# Side-chain changes in a nanobody directed at ribosomal protein L17

A glutamate on a highly charged helix of the target, 50S ribosomal protein L17, lies where two loops of the starting nanobody meet. No experiment contributes to this account: structures and binding effects alike are computed.

Target sequence: MAKLGRTKDQREALVKNQCRDLLLKEKIKTTLAKAKKTQKFCEKIVTKAKDDDQSTRRELRRHFKQETVEKAIELGQRYRDREGGYTRVLKMGPRRSDGAEIAVIELV

Starting nanobody: QVQLQESGGGLVQPGGSLRLSCAASGTILRIYVLGWYRQAPGKERELVASISSRGITDYAESVEGRFTISRDNVKNTLYLQMNSLKPEDTAMYYCRDFYTNSWGQGTQVTVSS

Predicted starting complex, target first:
Amino acid sequence: MAKLGRTKDQREALVKNQCRDLLLKEKIKTTLAKAKKTQKFCEKIVTKAKDDDQSTRRELRRHFKQETVEKAIELGQRYRDREGGYTRVLKMGPRRSDGAEIAVIELV
Amino acid sequence: QVQLQESGGGLVQPGGSLRLSCAASGTILRIYVLGWYRQAPGKERELVASISSRGITDYAESVEGRFTISRDNVKNTLYLQMNSLKPEDTAMYYCRDFYTNSWGQGTQVTVSS
């Protein structure tokens, strides 16, 4: 669809916005391709957020507003003993309108 | 069960001060990220102040310099000191524990002459 023809900046913004939603809502629904990209980015954010200091917070604020940063910090604490694997992707089958594979991505 | 109870809201004139409290039971606040949110009529709930387990605070630009978040770990209580209050600070104020996603029921702050 038109979304697959986006520029690099537009694709990065989409992944960032979906990551924000995943962190805040802990569960989102999107296409499988977007879910995998979002998962990759979000797990890096959670790993980074394990180090709660001002430098880390400044880095995270470049991507996200205060609320999302605070949630990420809490998730970093929640998953402190886990090395990656903070999310899972569940396939939901094709969407009727265009046949795109739909997935749910959620925190474990 | 985690229980959060806000208090300290009320009616105050512009330029005035209020101190909000959030008492917790069923959890220990010192080990979590905590926040104060507010929601004005017709608006989305917004985070105005936060404090991490390490004591690192952050503020929304609209309240920075006027509001101070703090935590008393002995009393297991979160505070929000609000100074230089403006009419646009009028809202229901809620505390939140980011770990359990627990919220209090809110305390109303009204800034009006």

That glutamate is Glu74, and its helix also carries Gln66, Glu67, Glu70, Lys71, Ile73, Gln77 and Arg78. The target's Asp52 sits in a neighboring loop. Numbering is sequential along each chain, not by an antibody scheme. All changes are in the binder, and each variant is built on the running best, initially the starting design.

## 1. V33S and Y99F

Should V33S and Y99F be adopted, the target is predicted to be held more weakly. Val33 in CDR1 rests against the target's Glu70 and Glu74, and Tyr99 in CDR3 against Glu74 and Arg78. Serine offers less nonpolar surface and phenylalanine lacks the hydroxyl, but the variant has no reliable placement, and neither loss can be singled out.

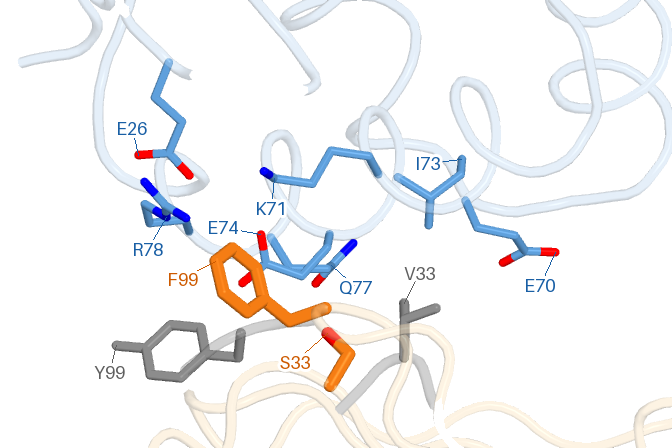
V33S and Y99F near target Glu70, Glu74 and Arg78, with old side chains gray, new ones orange and target residues blue. The close-ups each come from a single predicted structure, whose polar contacts are dashed; a bond that most other predictions lack is treated as absent in the text.

## 2. S52D and T57H

The predicted effect of S52D with T57H on affinity is detrimental. In CDR2, Ser52 hydrogen-bonds to the target's Asp52, while Thr57 has no lasting contact. The variant's binding geometry is uncertain. Setting one carboxylate beside another plausibly causes repulsion, although the histidine may also contribute.

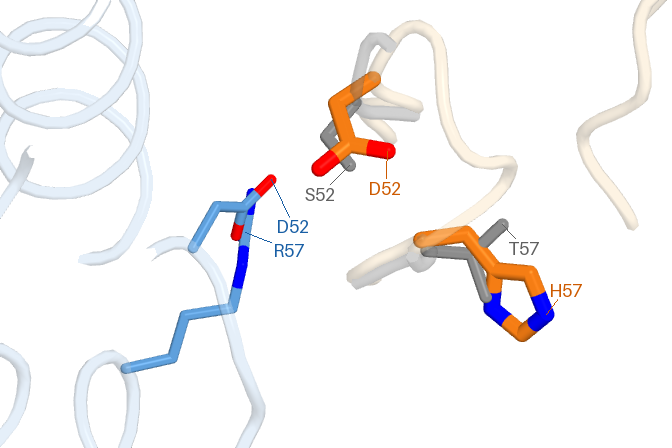
S52D and T57H laid onto the earlier design's pose, with target Asp52 and Arg57.

## 3. S50Y and Y99K

Carrying S50Y and Y99K, the nanobody is expected to be a weaker binder than the running best. Ser50 in CDR2 hydrogen-bonds to the target's Gln66 and Glu70, a close approach that may leave no room for a ring. Lysine at 99 could in principle pair with the target's Glu74, but no dependable complex emerges to show it.

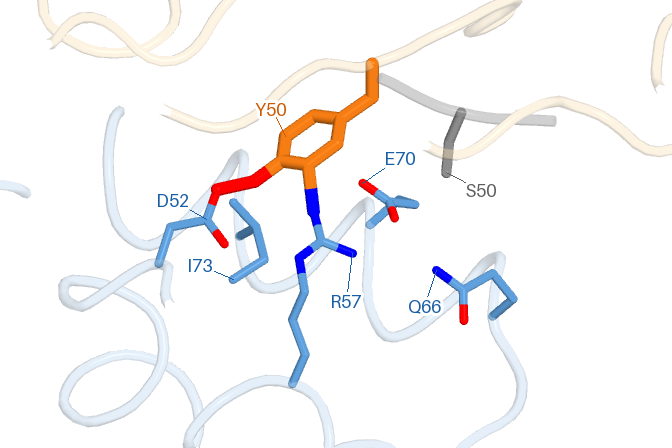
S50Y among target Arg57, Gln66, Glu70 and Ile73.

## 4. Y32F and R96N

Checked in silico, Y32F with R96N looks like a downgrade. Tyr32 in CDR1 only grazes the target's Glu74, whereas Arg96 in CDR3 forms a salt bridge with Glu67, despite the nearby positive charge of Lys71. Neutral asparagine cannot supply that bridge, a possible cause alongside the lost tyrosine hydroxyl. The variant's position on the target is unresolved.

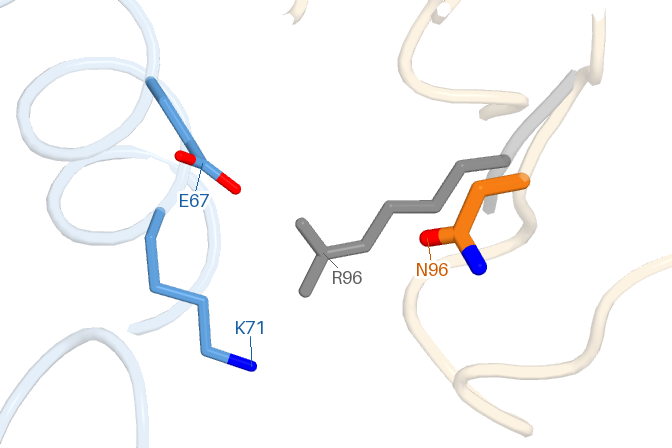
R96N superimposed on the earlier design's pose, with target Glu67 and Lys71.

## 5. T57Y and Y99R

For the binder in complex with the target, T57Y with Y99R is predicted to enhance affinity. Arg99 lies against the target's Glu74 and Arg78, as tyrosine did, and adds a salt bridge to Glu74. That gain may outweigh its proximity to the positive Arg78 and the loss of the backbone hydrogen bond from binder Val33 to Glu74. Tyr57, like threonine, makes no persistent contact, though an indirect role is possible. Both changes enter the running best.

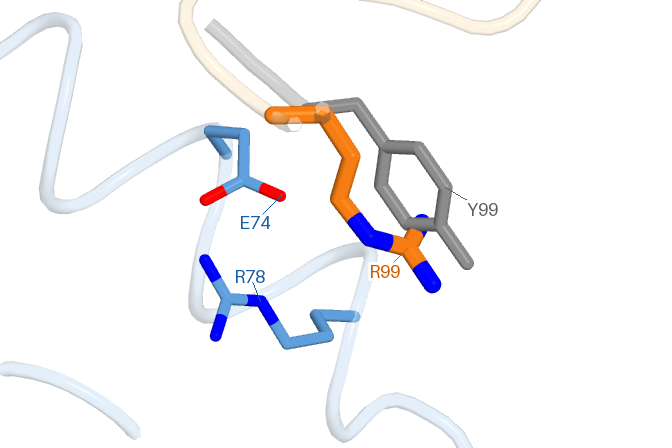
Y99R beside target Glu74 and Arg78.

## 6. R54H and F98Y

According to the structural model, R54H with F98Y greatly decreases binding. Arg54 in CDR2 hydrogen-bonds to the backbone of the target's Asp52, and Phe98 in CDR3 lies across Glu70, Lys71 and Glu74. Histidine may lack the reach, or the added hydroxyl may crowd the helix; without a trustworthy pose, these remain inferences.

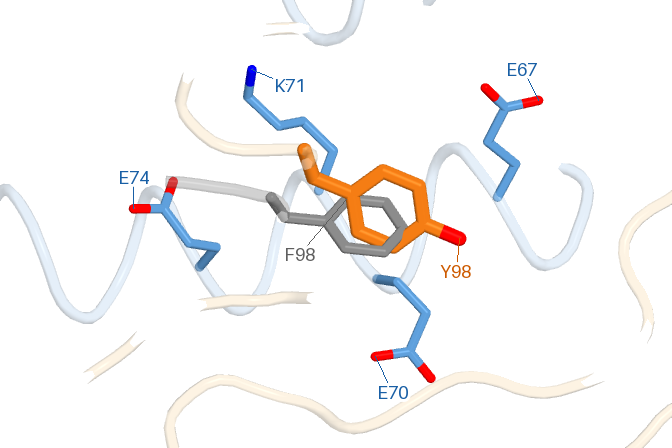
F98Y against target Glu67, Glu70, Lys71 and Glu74.

## 7. S50N and R96Q

With S50N and R96Q adopted, the modelled hold on the target is much weaker. Asparagine enlarges the serine that bonds to the target's Gln66 and Glu70, and glutamine removes the charge that pairs with Glu67. Both remain polar, which apparently does not suffice, and the variant fails to settle into a credible complex.

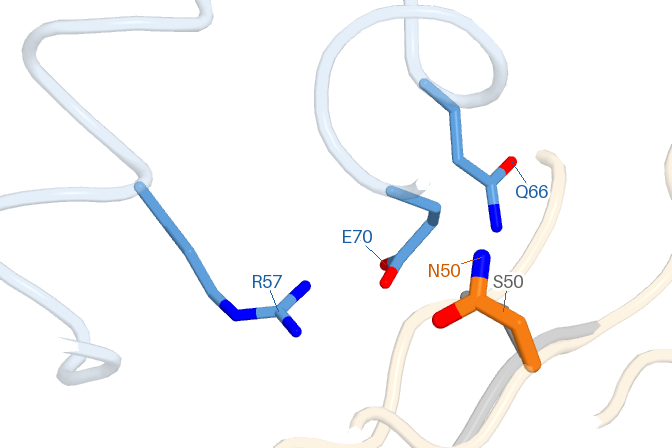
S50N laid onto the earlier design's pose, with target Arg57, Gln66 and Glu70.

## 8. F98M

The computed effect of F98M on affinity is severely detrimental. This change alone leaves the binder without a well-defined placement. Phe98 covers the target's Glu70, Lys71 and Glu74, whose side chains have nonpolar stems beneath their charged tips. A flat, rigid ring probably fits that surface better than flexible methionine.

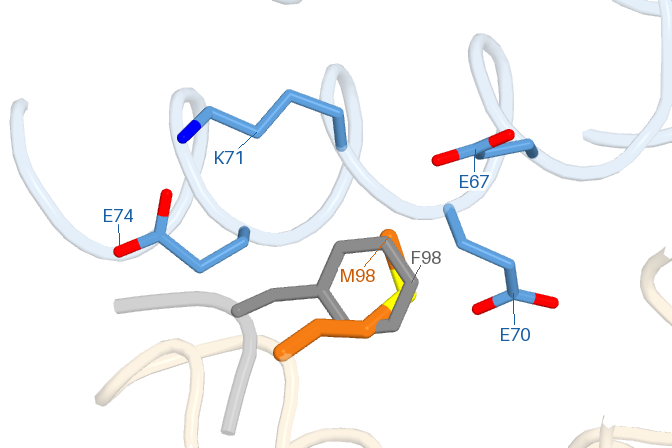
F98M with target Glu67, Glu70, Lys71 and Glu74.

## 9. S52P and R54D

With S52P and R54D, the design is predicted to be a far weaker binder than the running best. Both original residues hydrogen-bond to the target's Asp52. Proline cannot donate such a bond and constrains the loop, while aspartate brings negative charge toward an acidic patch. Either could explain the result, and the variant's contacts cannot be assigned.

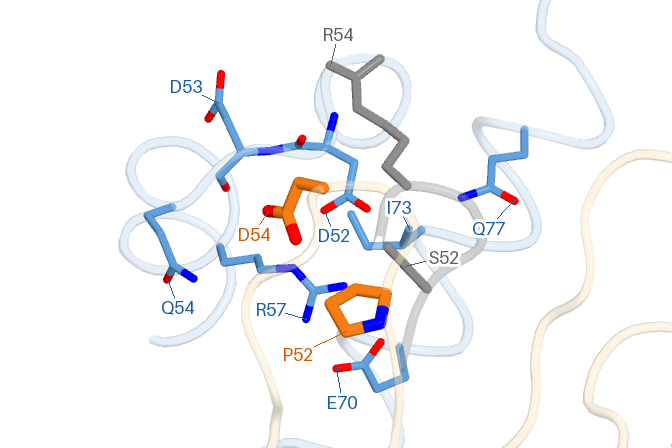
S52P and R54D superimposed on the earlier design's pose, near target Asp52, Asp53 and Arg57.

## 10. S53Q and F98E

In silico, S53Q with F98E looks like a major downgrade. Glutamine lengthens a CDR2 serine that hydrogen-bonds to the target's Gln77. Glutamate replaces the binder's ring with a negative charge close to the target's Glu70 and Glu74, which is likely unfavorable. No convincing pose is found, and the two effects are not separated.

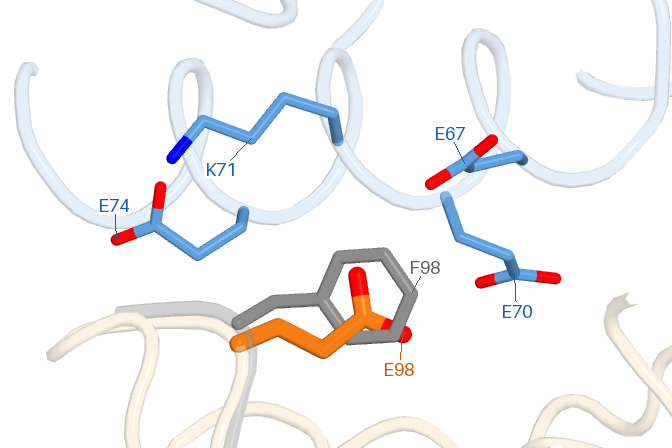
F98E laid onto the earlier design's pose, with target Glu67, Glu70, Lys71 and Glu74.

## 11. F98W

Within the complex, F98W is predicted to reduce affinity sharply. Tryptophan keeps an aromatic face, yet the binder's placement again becomes unreliable. The surface formed by the target's Glu70, Lys71 and Glu74 therefore appears to select for size and shape as well as aromatic character.

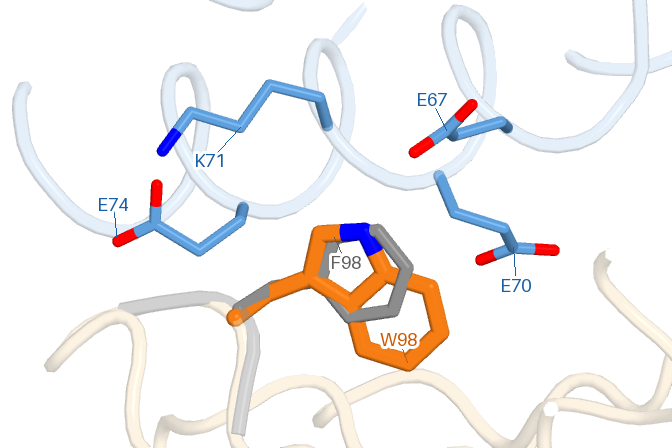
F98W superimposed on the earlier design's pose, with target Glu67, Glu70, Lys71 and Glu74.

## 12. Y59F and R99N

The structural model indicates that Y59F with R99N greatly increases binding. Asn99 gives up the salt bridge but stays against the target's Glu74, and it hydrogen-bonds to Arg78 where arginine had set like charges together. A neutral polar residue plausibly suits this spot between opposite charges. Position 59 in CDR2 merely brushes the target's Gln66, before and after.

Elsewhere, binder Tyr32 gains a hydrogen bond to the target's Asp52 and settles against both it and Ile73, while binder Arg54 no longer rests on Asp52. The benefit belongs to the pair of changes, and both are carried forward.

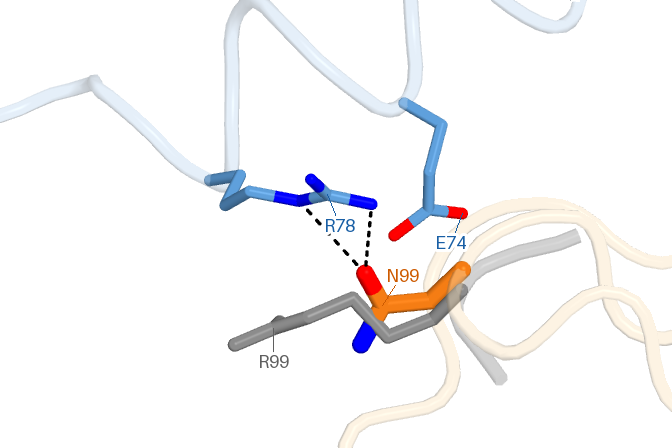
R99N beside target Glu74 and Arg78.

## 13. I56H

Should I56H be adopted, the target is expected to be held about equally tightly. Ile56 in CDR2 contacts the target's Asp52, Gln54 and Arg57. Histidine trades Gln54 for Asp53 and adds a hydrogen bond to the Asp52 backbone, perhaps offset by the cost of shedding water from a polar ring. The running best keeps isoleucine.

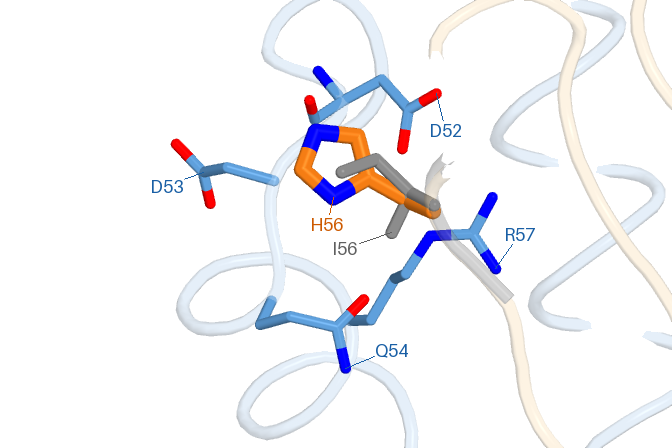
I56H with target Asp52, Asp53, Gln54 and Arg57.

## 14. Y32R and S50G

The expected effect of Y32R with S50G on affinity is unfavorable. Tyr32 bonds to the target's Asp52 and lies against Ile73 and Gln77, whereas arginine finds no steady partner. Glycine gives up the hydrogen bonds of Ser50 to the target's Gln66 and Glu70. Binder Val33 also loses its backbone bond to Glu74, and a bond gained between binder Ser53 and Gln77 apparently does not compensate.

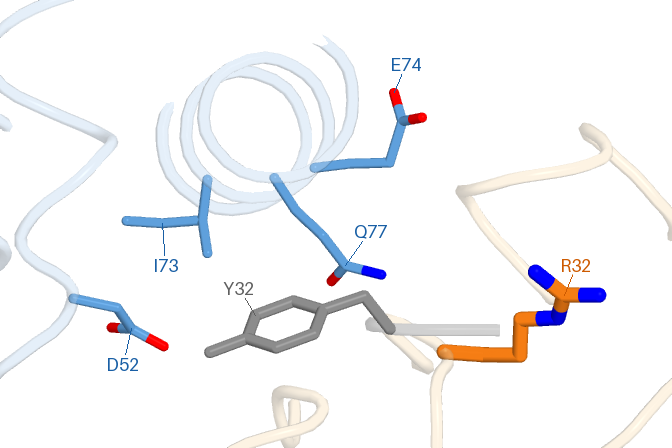
Y32R near target Asp52, Ile73, Glu74 and Gln77.

## 15. D58F

Carrying D58F, the nanobody is predicted to be a stronger binder than the running best. Asp58 in CDR2 forms a salt bridge with the target's Arg61 and a backbone hydrogen bond to Gln66, but sits close to the negative Glu70. Phenylalanine forfeits both bonds, removes that repulsion and still rests against Gln66.

CDR3 also engages further: Arg96 presses against the target's Glu67, Asn99 gains a backbone bond to Lys71, and Asn101 bonds to the Leu24 backbone. Charge relief and this reseating probably outweigh the losses, which include the bond from binder Ser50 to Gln66. The change joins the running best.

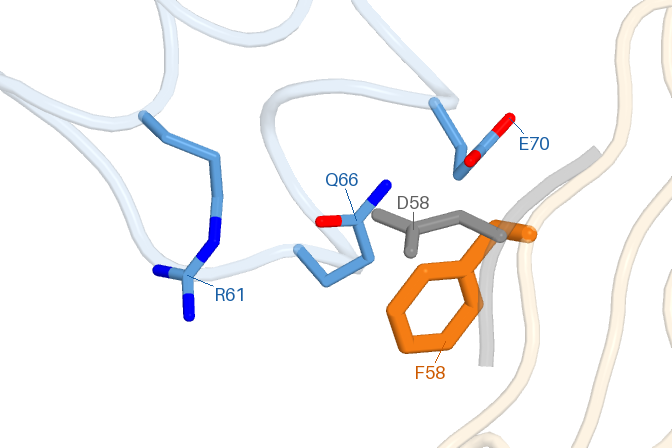
D58F with target Arg61, Gln66 and Glu70.

## 16. Y32K

Assessed computationally, Y32K looks like a large downgrade. Lysine only skims the target's Glu74, abandoning the tyrosine's hydrogen bond to Asp52 and its contacts with Ile73 and Gln77. Although the surroundings are acidic, a positive charge seems a poor substitute for a hydroxyl-bearing ring, consistent with the arginine variant.

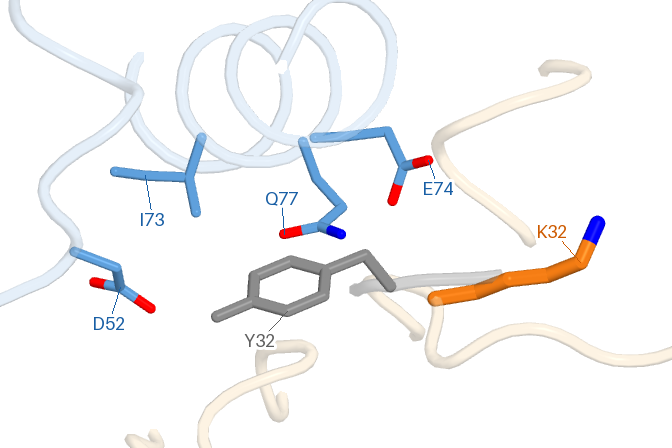
Y32K near target Asp52, Ile73, Glu74 and Gln77.

## 17. S52N and Y57V

In the modelled complex, S52N with Y57V is strongly affinity-reducing. Asn52 preserves the hydrogen bond to the target's Asp52. Tyr57 by now makes a backbone hydrogen bond to the target's Gln54, which valine only lightly touches. The CDR3 contacts gained with D58F also vanish, suggesting a shift of the whole binder that neither local change clearly explains.

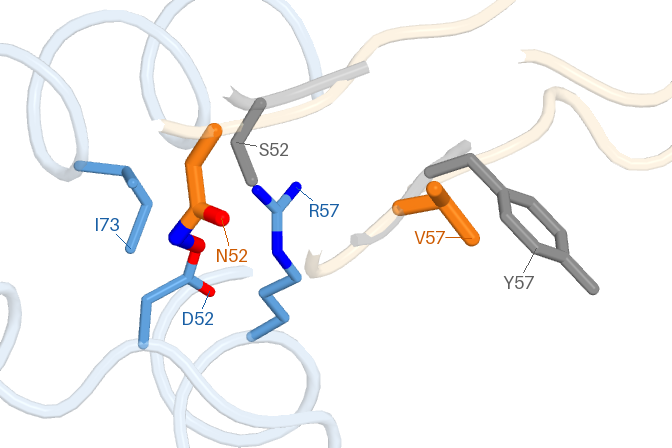
S52N and Y57V with target Asp52, Arg57 and Ile73.

## 18. R96T

According to the model, R96T decreases binding. Arg96 lies along the target's Glu67 and forms a salt bridge with it, while the short, neutral threonine makes no sustained contact. This single change supports a need for reach and positive charge, in keeping with the asparagine and glutamine variants.

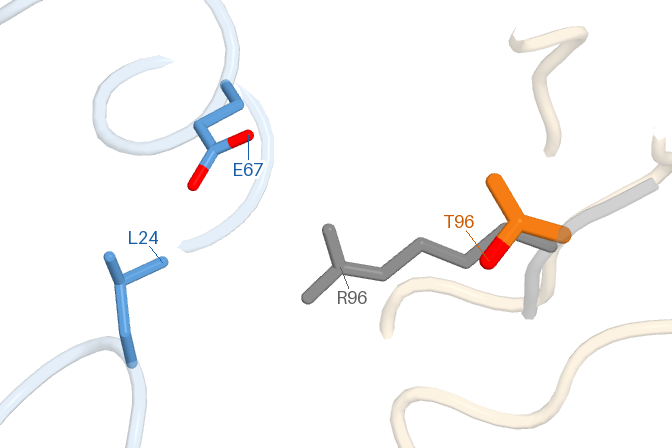
R96T with target Leu24 and Glu67.

## 19. I56Y and F98L

If I56Y and F98L are adopted, the target is predicted to be held much more weakly. Tyr56 stays against the target's Asp52 and Arg57, exchanging Gln54 for Asp53. Leu98 keeps the backbone bond to the target's Lys71 but no longer packs against that residue, and the CDR3 contacts gained with D58F are lost. Leucine is a plausible cause given the other results at 98, though it is not tested alone.

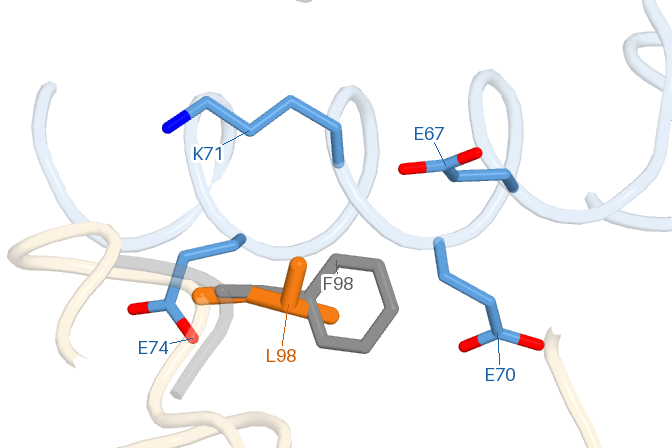
F98L against target Glu67, Glu70, Lys71 and Glu74.

## The resulting design and what the target favors

The overall best is variant 15, which differs from the start by T57Y, D58F, Y59F and Y99N. It is predicted to bind far better than the starting design, with a confidently modelled interface.

Final nanobody: QVQLQESGGGLVQPGGSLRLSCAASGTILRIYVLGWYRQAPGKERELVASISSRGIYFFAESVEGRFTISRDNVKNTLYLQMNSLKPEDTAMYYCRDFNTNSWGQGTQVTVSS

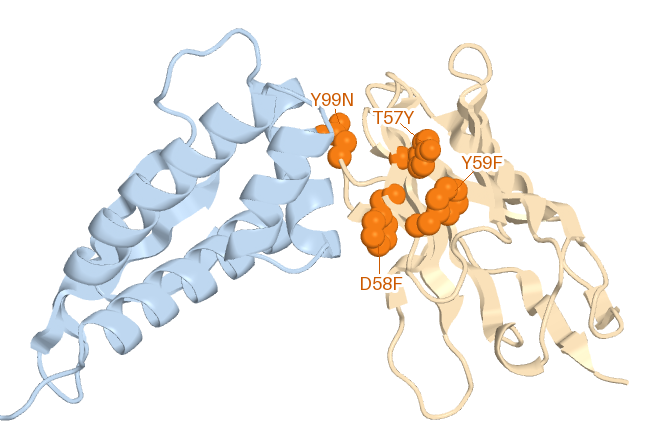
The final complex, with the target pale blue, the binder pale orange and side chains that differ from the start as orange spheres.

The predictions favor shaped, neutral surfaces against the target's charged helix. Binder position 98 needs phenylalanine over Glu70, Lys71 and Glu74, with Val33 alongside. Position 32 favors tyrosine, spanning the target's Asp52, Ile73 and Gln77. Position 96 favors arginine opposite Glu67, which framework Tyr37 also hydrogen-bonds.

Around this core, the best models keep small serines at binder positions 50 and 52, bonded to the target's Glu70 and Asp52, and a neutral asparagine at 99 facing Arg78, although these preferences rest on paired changes. Phenylalanine is preferred to aspartate at 58, position 56 accepts isoleucine or histidine, and the separate contributions of Tyr57 and Phe59 are unknown.

The predictions argue against replacing the binder's Phe98, putting a basic residue at 32, neutralizing 96, or bringing acidic side chains close to the target's Asp52 and Glu70. A salt bridge appears less worth keeping when it also places the binder's charge beside a like charge on the target.